The target was a PqqD family protein from an Acidobacteriota bacterium.

Target sequence: MYMQRQGLSTGEDQNAYRRSSAVVSRHISGETLVVPIRGKVGDLASIYSFNETGSVLWAALEHPASLESLTSLLCQSFDVGWDDARRDAQAFVQEIKSAGLLTAA

Starting minibinder sequence: SSMTIDEIAIEILKILRKYGEREEIRKFLKKYGGEGYDYKYVIKDPETKKVIQKYIDMLQKIVDENPELLNQ

In silico complex, binder last:
């Protein structure tokens, strides 16, 4: 009776994301440059660069990945606890999704 | 006369580092032992925007002609 609210409210933690095919990205000199090439990302051509953790997350998103799997990847790749890794992965996904760099998989 | 995607990306990055303004979009947690942020580059100078757009148009053309290069 109440299961719908608890188990199926949004499914956001189980959603898979994949990096947009509307960008070109390359790892250069220790950072990842992301260049939109189709349509608009914001009012201007918006170009992004990612540090080490962003580069790891971006590389993983070449294939569909969930917030949970991205969190696990950060824990495996860096000396960080689950809660901190989840917060960081969530912030990354939220920022680059709103920038048009991700699609739902 | 033809540039590769990597060469174009390097030229774009040079322009961004010299003329771009950076907006911090995600702070790197101290616990990771790394530094800095992820950035969004903002170009305000119209002439610089034109040069960047020219490189973006070149990337678009390469990908249009070689779609397999999009995900490298």

All structures and effects described here were computed, not measured by experiment.

I10->F, I12->R and R26->F in the binder: predicted to be strongly unfavorable. Originally, I10 rested on target I28, I12 lay against target L33 and V35, and binder R26 formed a salt bridge with target D88 and hydrogen bonds with target N51 and T53. The variant could not be placed reliably. Adding charge to a hydrophobic patch and removing the salt bridge were both plausible causes.

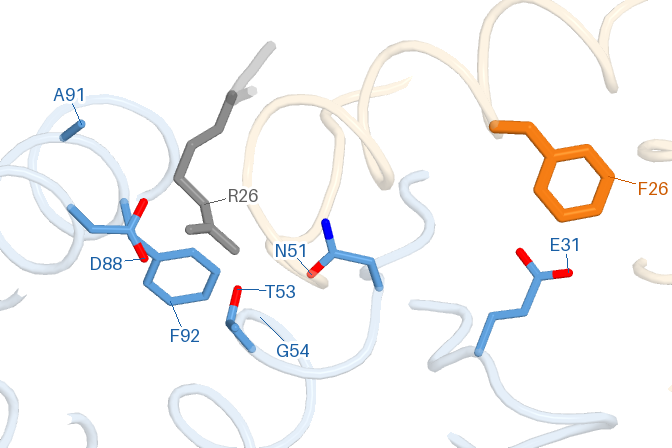
Binder R26->F near target N51, T53, D88 and F92, with the variant laid onto the earlier pose (old side chain gray, new one orange, target residues blue). In every panel, a dashed line is a polar contact in that particular model; the text follows the consensus of the predictions, so the two can differ.

For binding to the target, I56->L, L59->A and N71->T were predicted to be very harmful. In the binder's second helix, I56 and L59 had both covered target V35 and I37. L56 met target V41 instead, and the short A59 only grazed target I37. Binder position 71 made little contact either way, so uncovering the hydrophobic patch seemed the likelier cost.

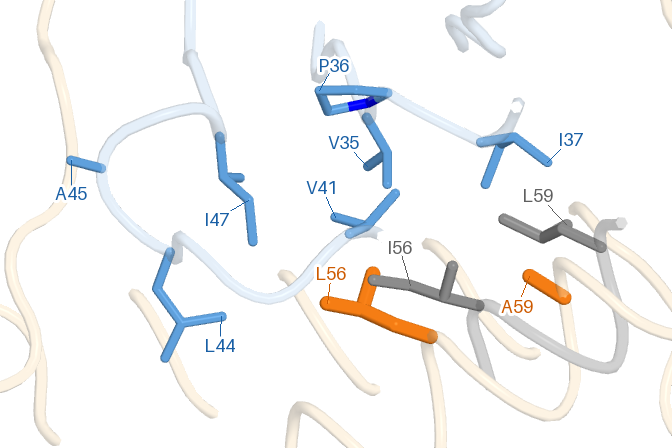
Binder I56->L and L59->A with target V35, I37 and V41.

Looking at L16->R, R17->E and L59->F, the computed binding verdict was strongly unfavorable. Binder L16 had touched target I47, R17 had paired with target E31, and L59 had covered target V35 and I37. No trustworthy pose emerged to show the new contacts. Chemically, E17 could have repelled target E31, while R16 brought charge to a nonpolar contact.

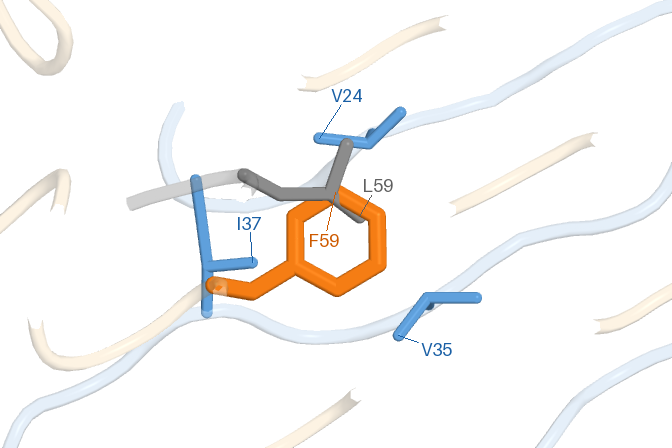
Binder L59->F with target V24, V35 and I37.

Evaluated I25->K, K40->D and L59->F. Predicted verdict: a large loss. Binder I25 and K40 had both leaned on target Y48, and neither replacement held a steady contact. F59 lay against target V24 and V35, leaving I37, and the pose shifted, with binder I5 losing target R26. Either releasing the tyrosine or accommodating the bulkier ring might have been responsible.

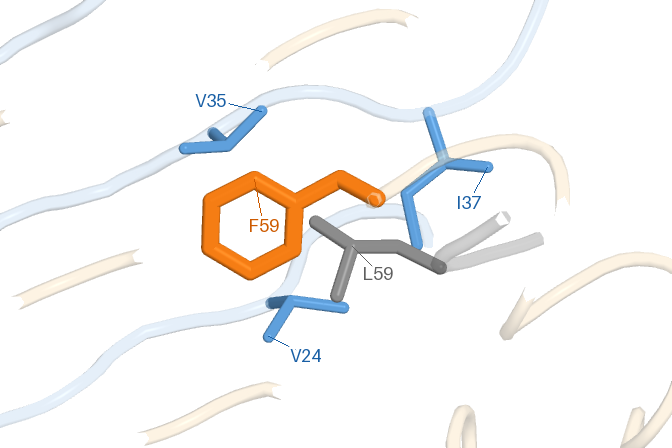
Binder L59->F beside target V24, V35 and I37.

The R26->L, Y32->Q, K40->E variant was expected to bind much less avidly than the best design so far, still the starting sequence. Binder L26 stayed against target A91 and F92 but gave up arginine's polar bonds to target N51, T53 and D88. Q32 retained only target F78 from the tyrosine's broad footprint, while E40 touched target S46 and Y48. Losing both the salt bridge and the tyrosine's hydrogen bond to target D88 may have been too much at once.

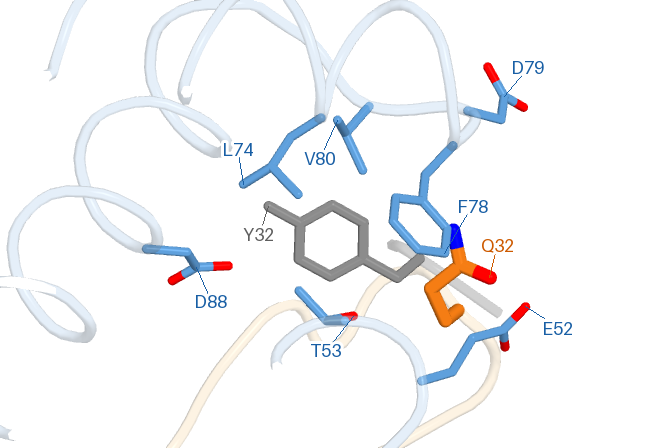
Binder Y32->Q with target T53, F78, V80 and D88.

L16->F, E35->Q and Q60->H against the target: strongly unfavorable in the prediction. Binder F16 kept target I47 and added S49, which Q35 also brushed. H60 lost glutamine's contact with target R38 but hydrogen-bonded to the backbone of target I37. These modest changes did not explain so large a drop.

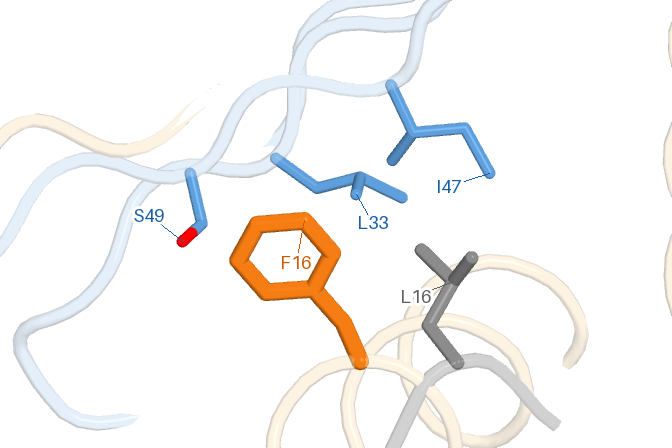
Binder L16->F with target L33, I47 and S49.

For modelled binding, F28->N, L70->V and Q72->E were essentially inconsequential. Binder N28 replaced a ring contact on target T53 with hydrogen bonds to target N51 and T53. V70 stayed on target S21, and E72 rested against target R26 without the earlier backbone hydrogen bond. The exchanges may have balanced out, and none was kept.

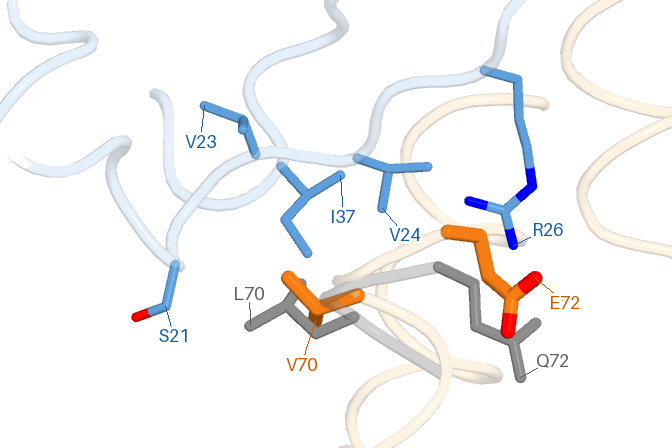
Binder L70->V and Q72->E with target S21 and R26.

Looking at I10->Y, Y39->L and L69->F, the predicted verdict was strongly unfavorable. Binder Y10 still met target I28, L39 preserved the backbone pairing with target S49, and position 69 still only skimmed target R26. Elsewhere, binder L29 gained target D88 and Y41 lost target I47. The contacts offered no clear explanation.

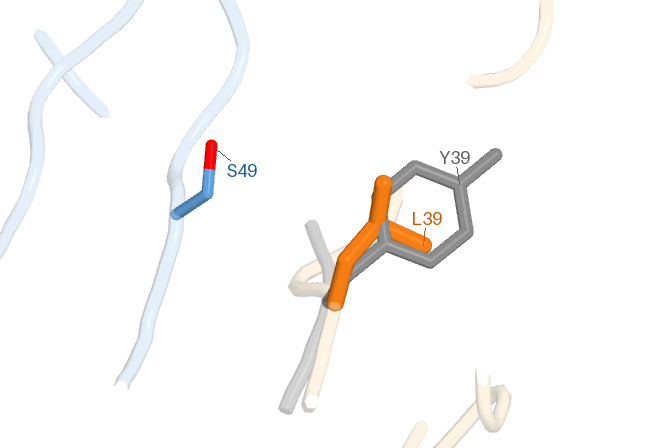
Binder Y39->L opposite target S49.

Evaluated A9->M, D38->A and L70->A. Predicted verdict: a gain. In the binder's first helix, A9 had reached only target R26, whereas the long, flexible methionine spread across target V24, S25, R26, L33 and V35. In the tail, A70 traded contact with target S21 for backbone hydrogen bonds to target S25 and R26. A38 stayed on target F50 and lost aspartate's hydrogen bond to target N51, but neighboring binder Y37 now paired with that residue's backbone.

Better hydrophobic filling and new backbone pairing could both have helped, though their shares could not be separated. All three substitutions were carried forward.

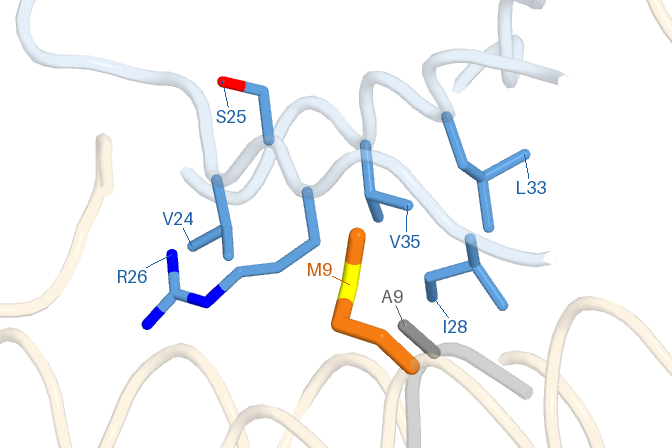
Binder A9->M with target V24, S25, R26, L33 and V35.

I25->V, A38->S and Q60->L on this new background: no appreciable predicted effect. The smaller binder V25 kept target E95 but lost Y48, while L60 touched target R38 as well as I37. S38 gained hydrogen bonds to target N51 as binder Y37 lost its backbone pairing there, perhaps an even trade. The substitutions were not retained.

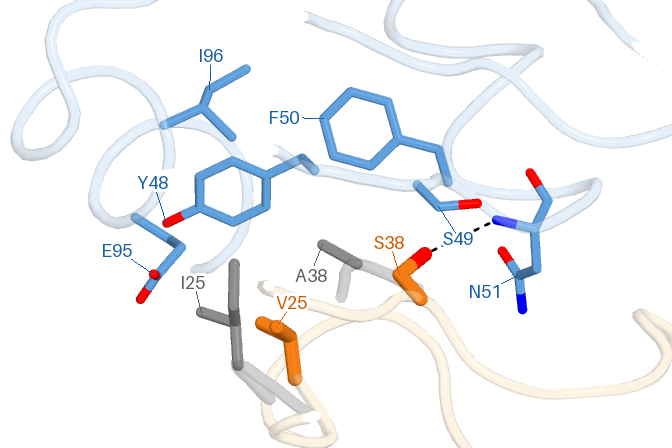
Binder A38->S and I25->V with target Y48, F50, N51 and E95.

For binding to the target, R17->W, I52->F and L59->I were computed to be harmful. Binder R17 had made a salt bridge with target E31 and a hydrogen bond to the backbone of target S29; tryptophan hardly reached the glutamate. I59 moved from target V35 and I37 to V24. F52 sat more firmly on target L44, apparently too little to offset those losses.

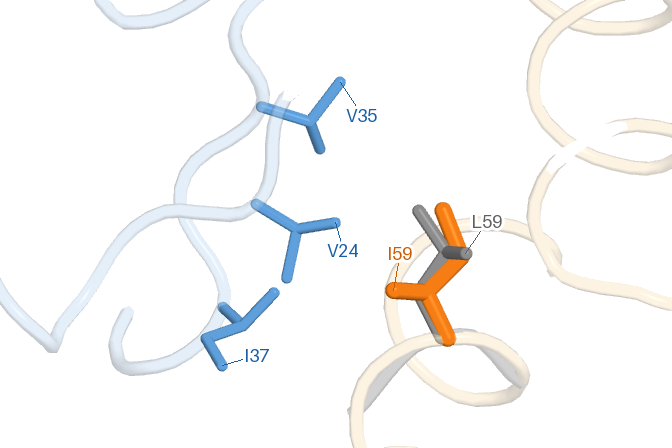
Binder L59->I with target V24, V35 and I37.

Looking at I12->F, F28->M and K31->L, the modelled binding verdict was unfavorable. Binder F12 settled on target V35 and I47, where isoleucine had made only light contacts. However, M28 left target D88 and A91, and L31 could not keep lysine's salt bridge with target D84. That lost charge pair or the extra bulk at binder position 12 may have mattered.

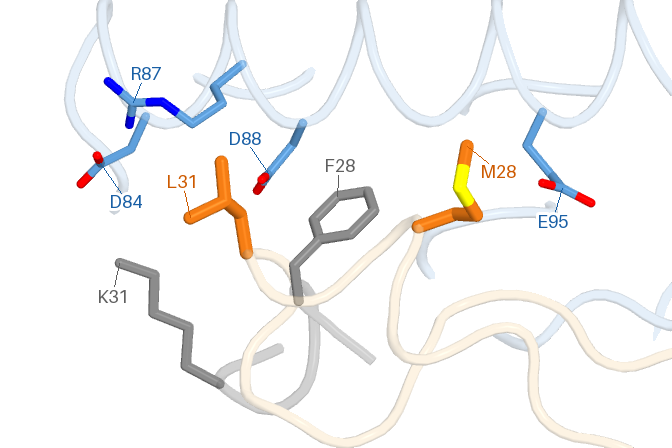
Binder F28->M and K31->L near target D84, R87 and D88, with the old binder laid onto the new pose.

Evaluated A38->D, Y41->N and V63->L. Predicted verdict: a loss. Binder Y41 had hydrogen-bonded to target E31, lain against L33 and S49, and paired with the backbone of I47; asparagine held none of these. D38 left target F50 for S46 and Y48, close to the like-charged target E95. L63 added target V24. The changes suggested that the binder's second strand had slipped from its seat.

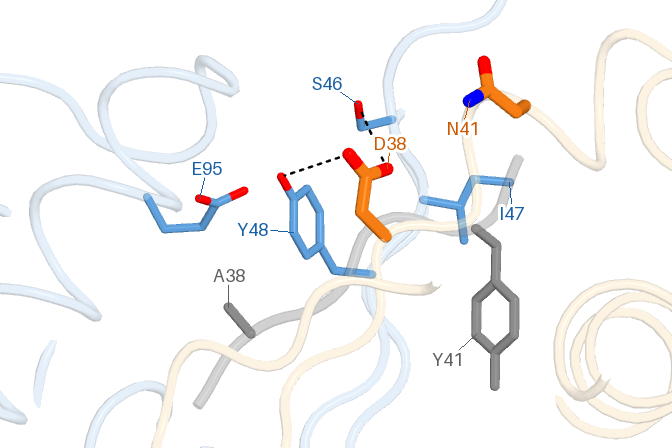
Binder A38->D and Y41->N near target S46, I47, Y48 and E95, with the old binder laid onto the new pose.

The L16->F, A38->F, N71->S variant was expected to bind about as well as the best design so far. Binder F38 extended beyond target F50 to Y48, F92, E95 and I96, and F16 added target A45 and S46. Meanwhile, S71 lost the hydrogen bond to target S25, binder L13 left target I28, and binder I25 left target Y48. The larger rings seemed to redistribute contact without improving the fit, and the variant was set aside.

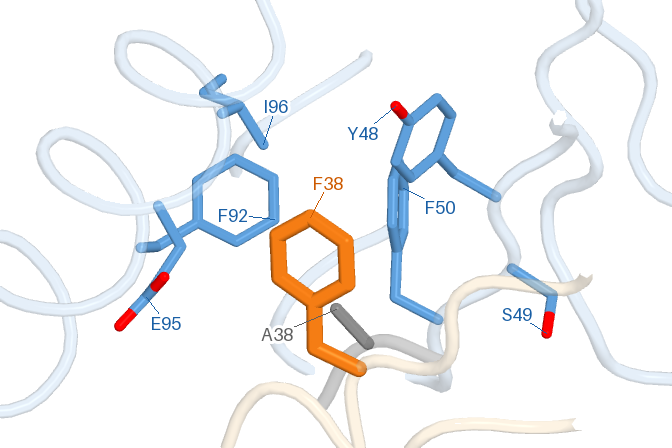
Binder A38->F with target Y48, F50, F92, E95 and I96.

F28->M, Y37->W and Q72->R against the target: essentially no predicted effect. Binder M28 preserved the contacts with target D88 and A91, and R72 remained on target R26. W37 kept the backbone pairing with target N51 and the contact with F92, adding target T53 and A91. Nothing was carried forward, but the result suggested that F28->M alone had not caused the earlier loss.

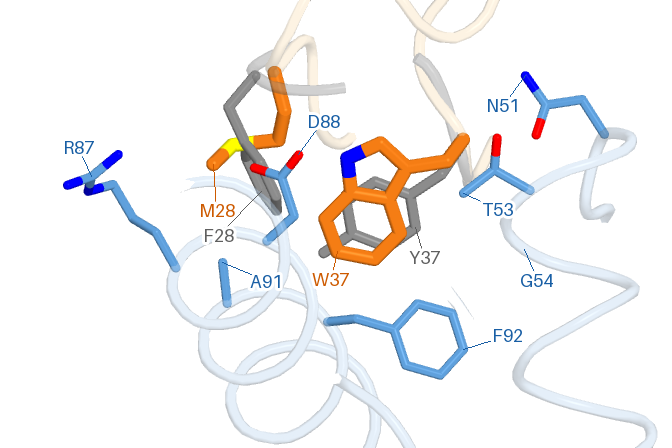
Binder Y37->W and F28->M with target N51, T53, D88, A91 and F92.

For predicted binding, I12->L, Y41->T and I56->L were harmful. Binder T41 retained the backbone bond to target I47 but lost tyrosine's contacts with target E31, L33 and S49. L56 only brushed target V35 and P36, where isoleucine had covered V35 and I37. Binder position 12 stayed marginal. As in earlier variants, losing the Y41 ring or the branched shape of I56 was a plausible cost.

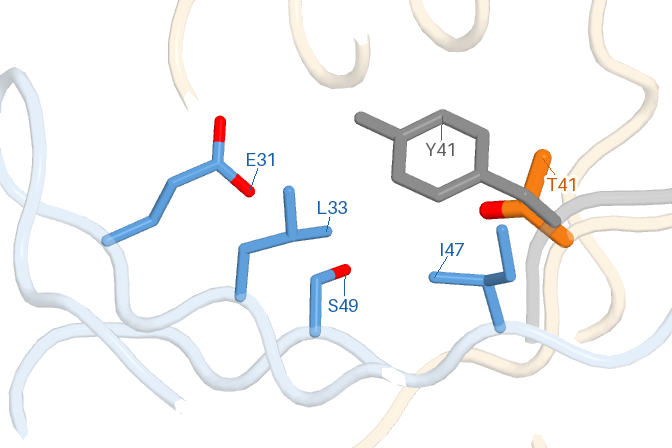
Binder Y41->T with target E31, L33, I47 and S49.

Looking at L16->V, F28->G and Y32->Q, the computed binding verdict was favorable, and all three were kept. Binder V16 still met target I47, while I12 gained firmer contact with target L33 and Y41 with target I47. Yet G28 left target D88 and A91, and Q32 abandoned target T53, F78, V80 and D88, merely grazing D79.

Those losses did not explain an improvement, though smaller side chains may have let neighboring residues settle closer. Y32->Q had earlier appeared in a much poorer variant that also replaced binder R26 and K40, so its surroundings or companion substitutions probably made the difference.

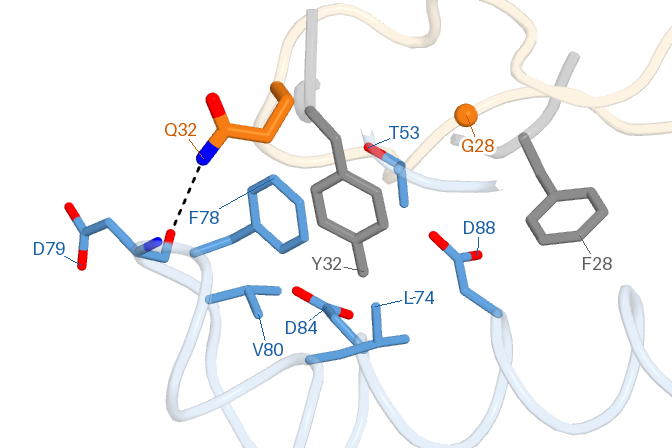
Binder Y32->Q and F28->G with target T53, F78, D79, V80 and D88.

This variant was the best overall and was predicted to be far better than the start. It carried A9->M, L16->V, F28->G, Y32->Q, D38->A and L70->A.

Final sequence: SSMTIDEIMIEILKIVRKYGEREEIRKGLKKQGGEGYAYKYVIKDPETKKVIQKYIDMLQKIVDENPELANQ

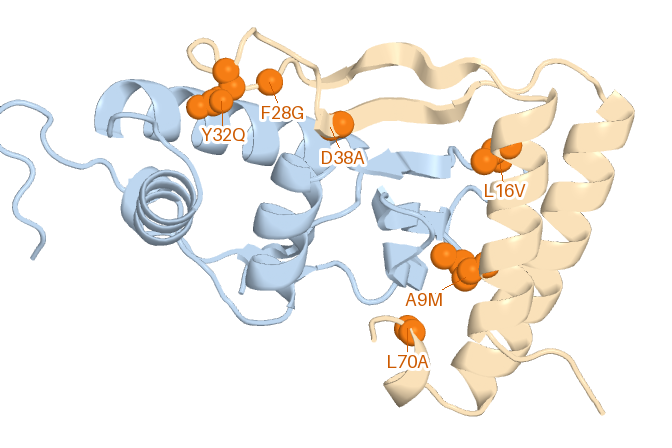
The whole final complex, with the target pale blue, the binder pale orange and side chains that differ from the start as orange spheres.

Taken together, the predictions favored aliphatic side chains over the target's hydrophobic surface at V24, I28, L33, V35, I37 and I47. The binder supplied a long M9, with I10, I12, L13 and a compact V16, from its first helix, and I56, L59 and V63 from its second. They also favored backbone pairing of binder Y37, Y39 and Y41 with target N51, S49 and I47, with the Y41 side chain reaching target E31 and L33. A small residue at binder position 70 accompanied further pairing with target S25. Complementary charges surrounded these contacts: binder D6, R17, R26 and D64 met target R26, E31, D88 and R38, respectively.

Binder positions 28 and 32 did not need aromatic rings, and position 38 accommodated alanine, serine or phenylalanine. The predictions disfavored variants that put charge at binder positions 12, 16 or 25, removed binder R17 or R26, shrank Y41, made K40 acidic, or replaced I56 or L59. Because substitutions always came in groups, each of these single-position preferences remained an inference.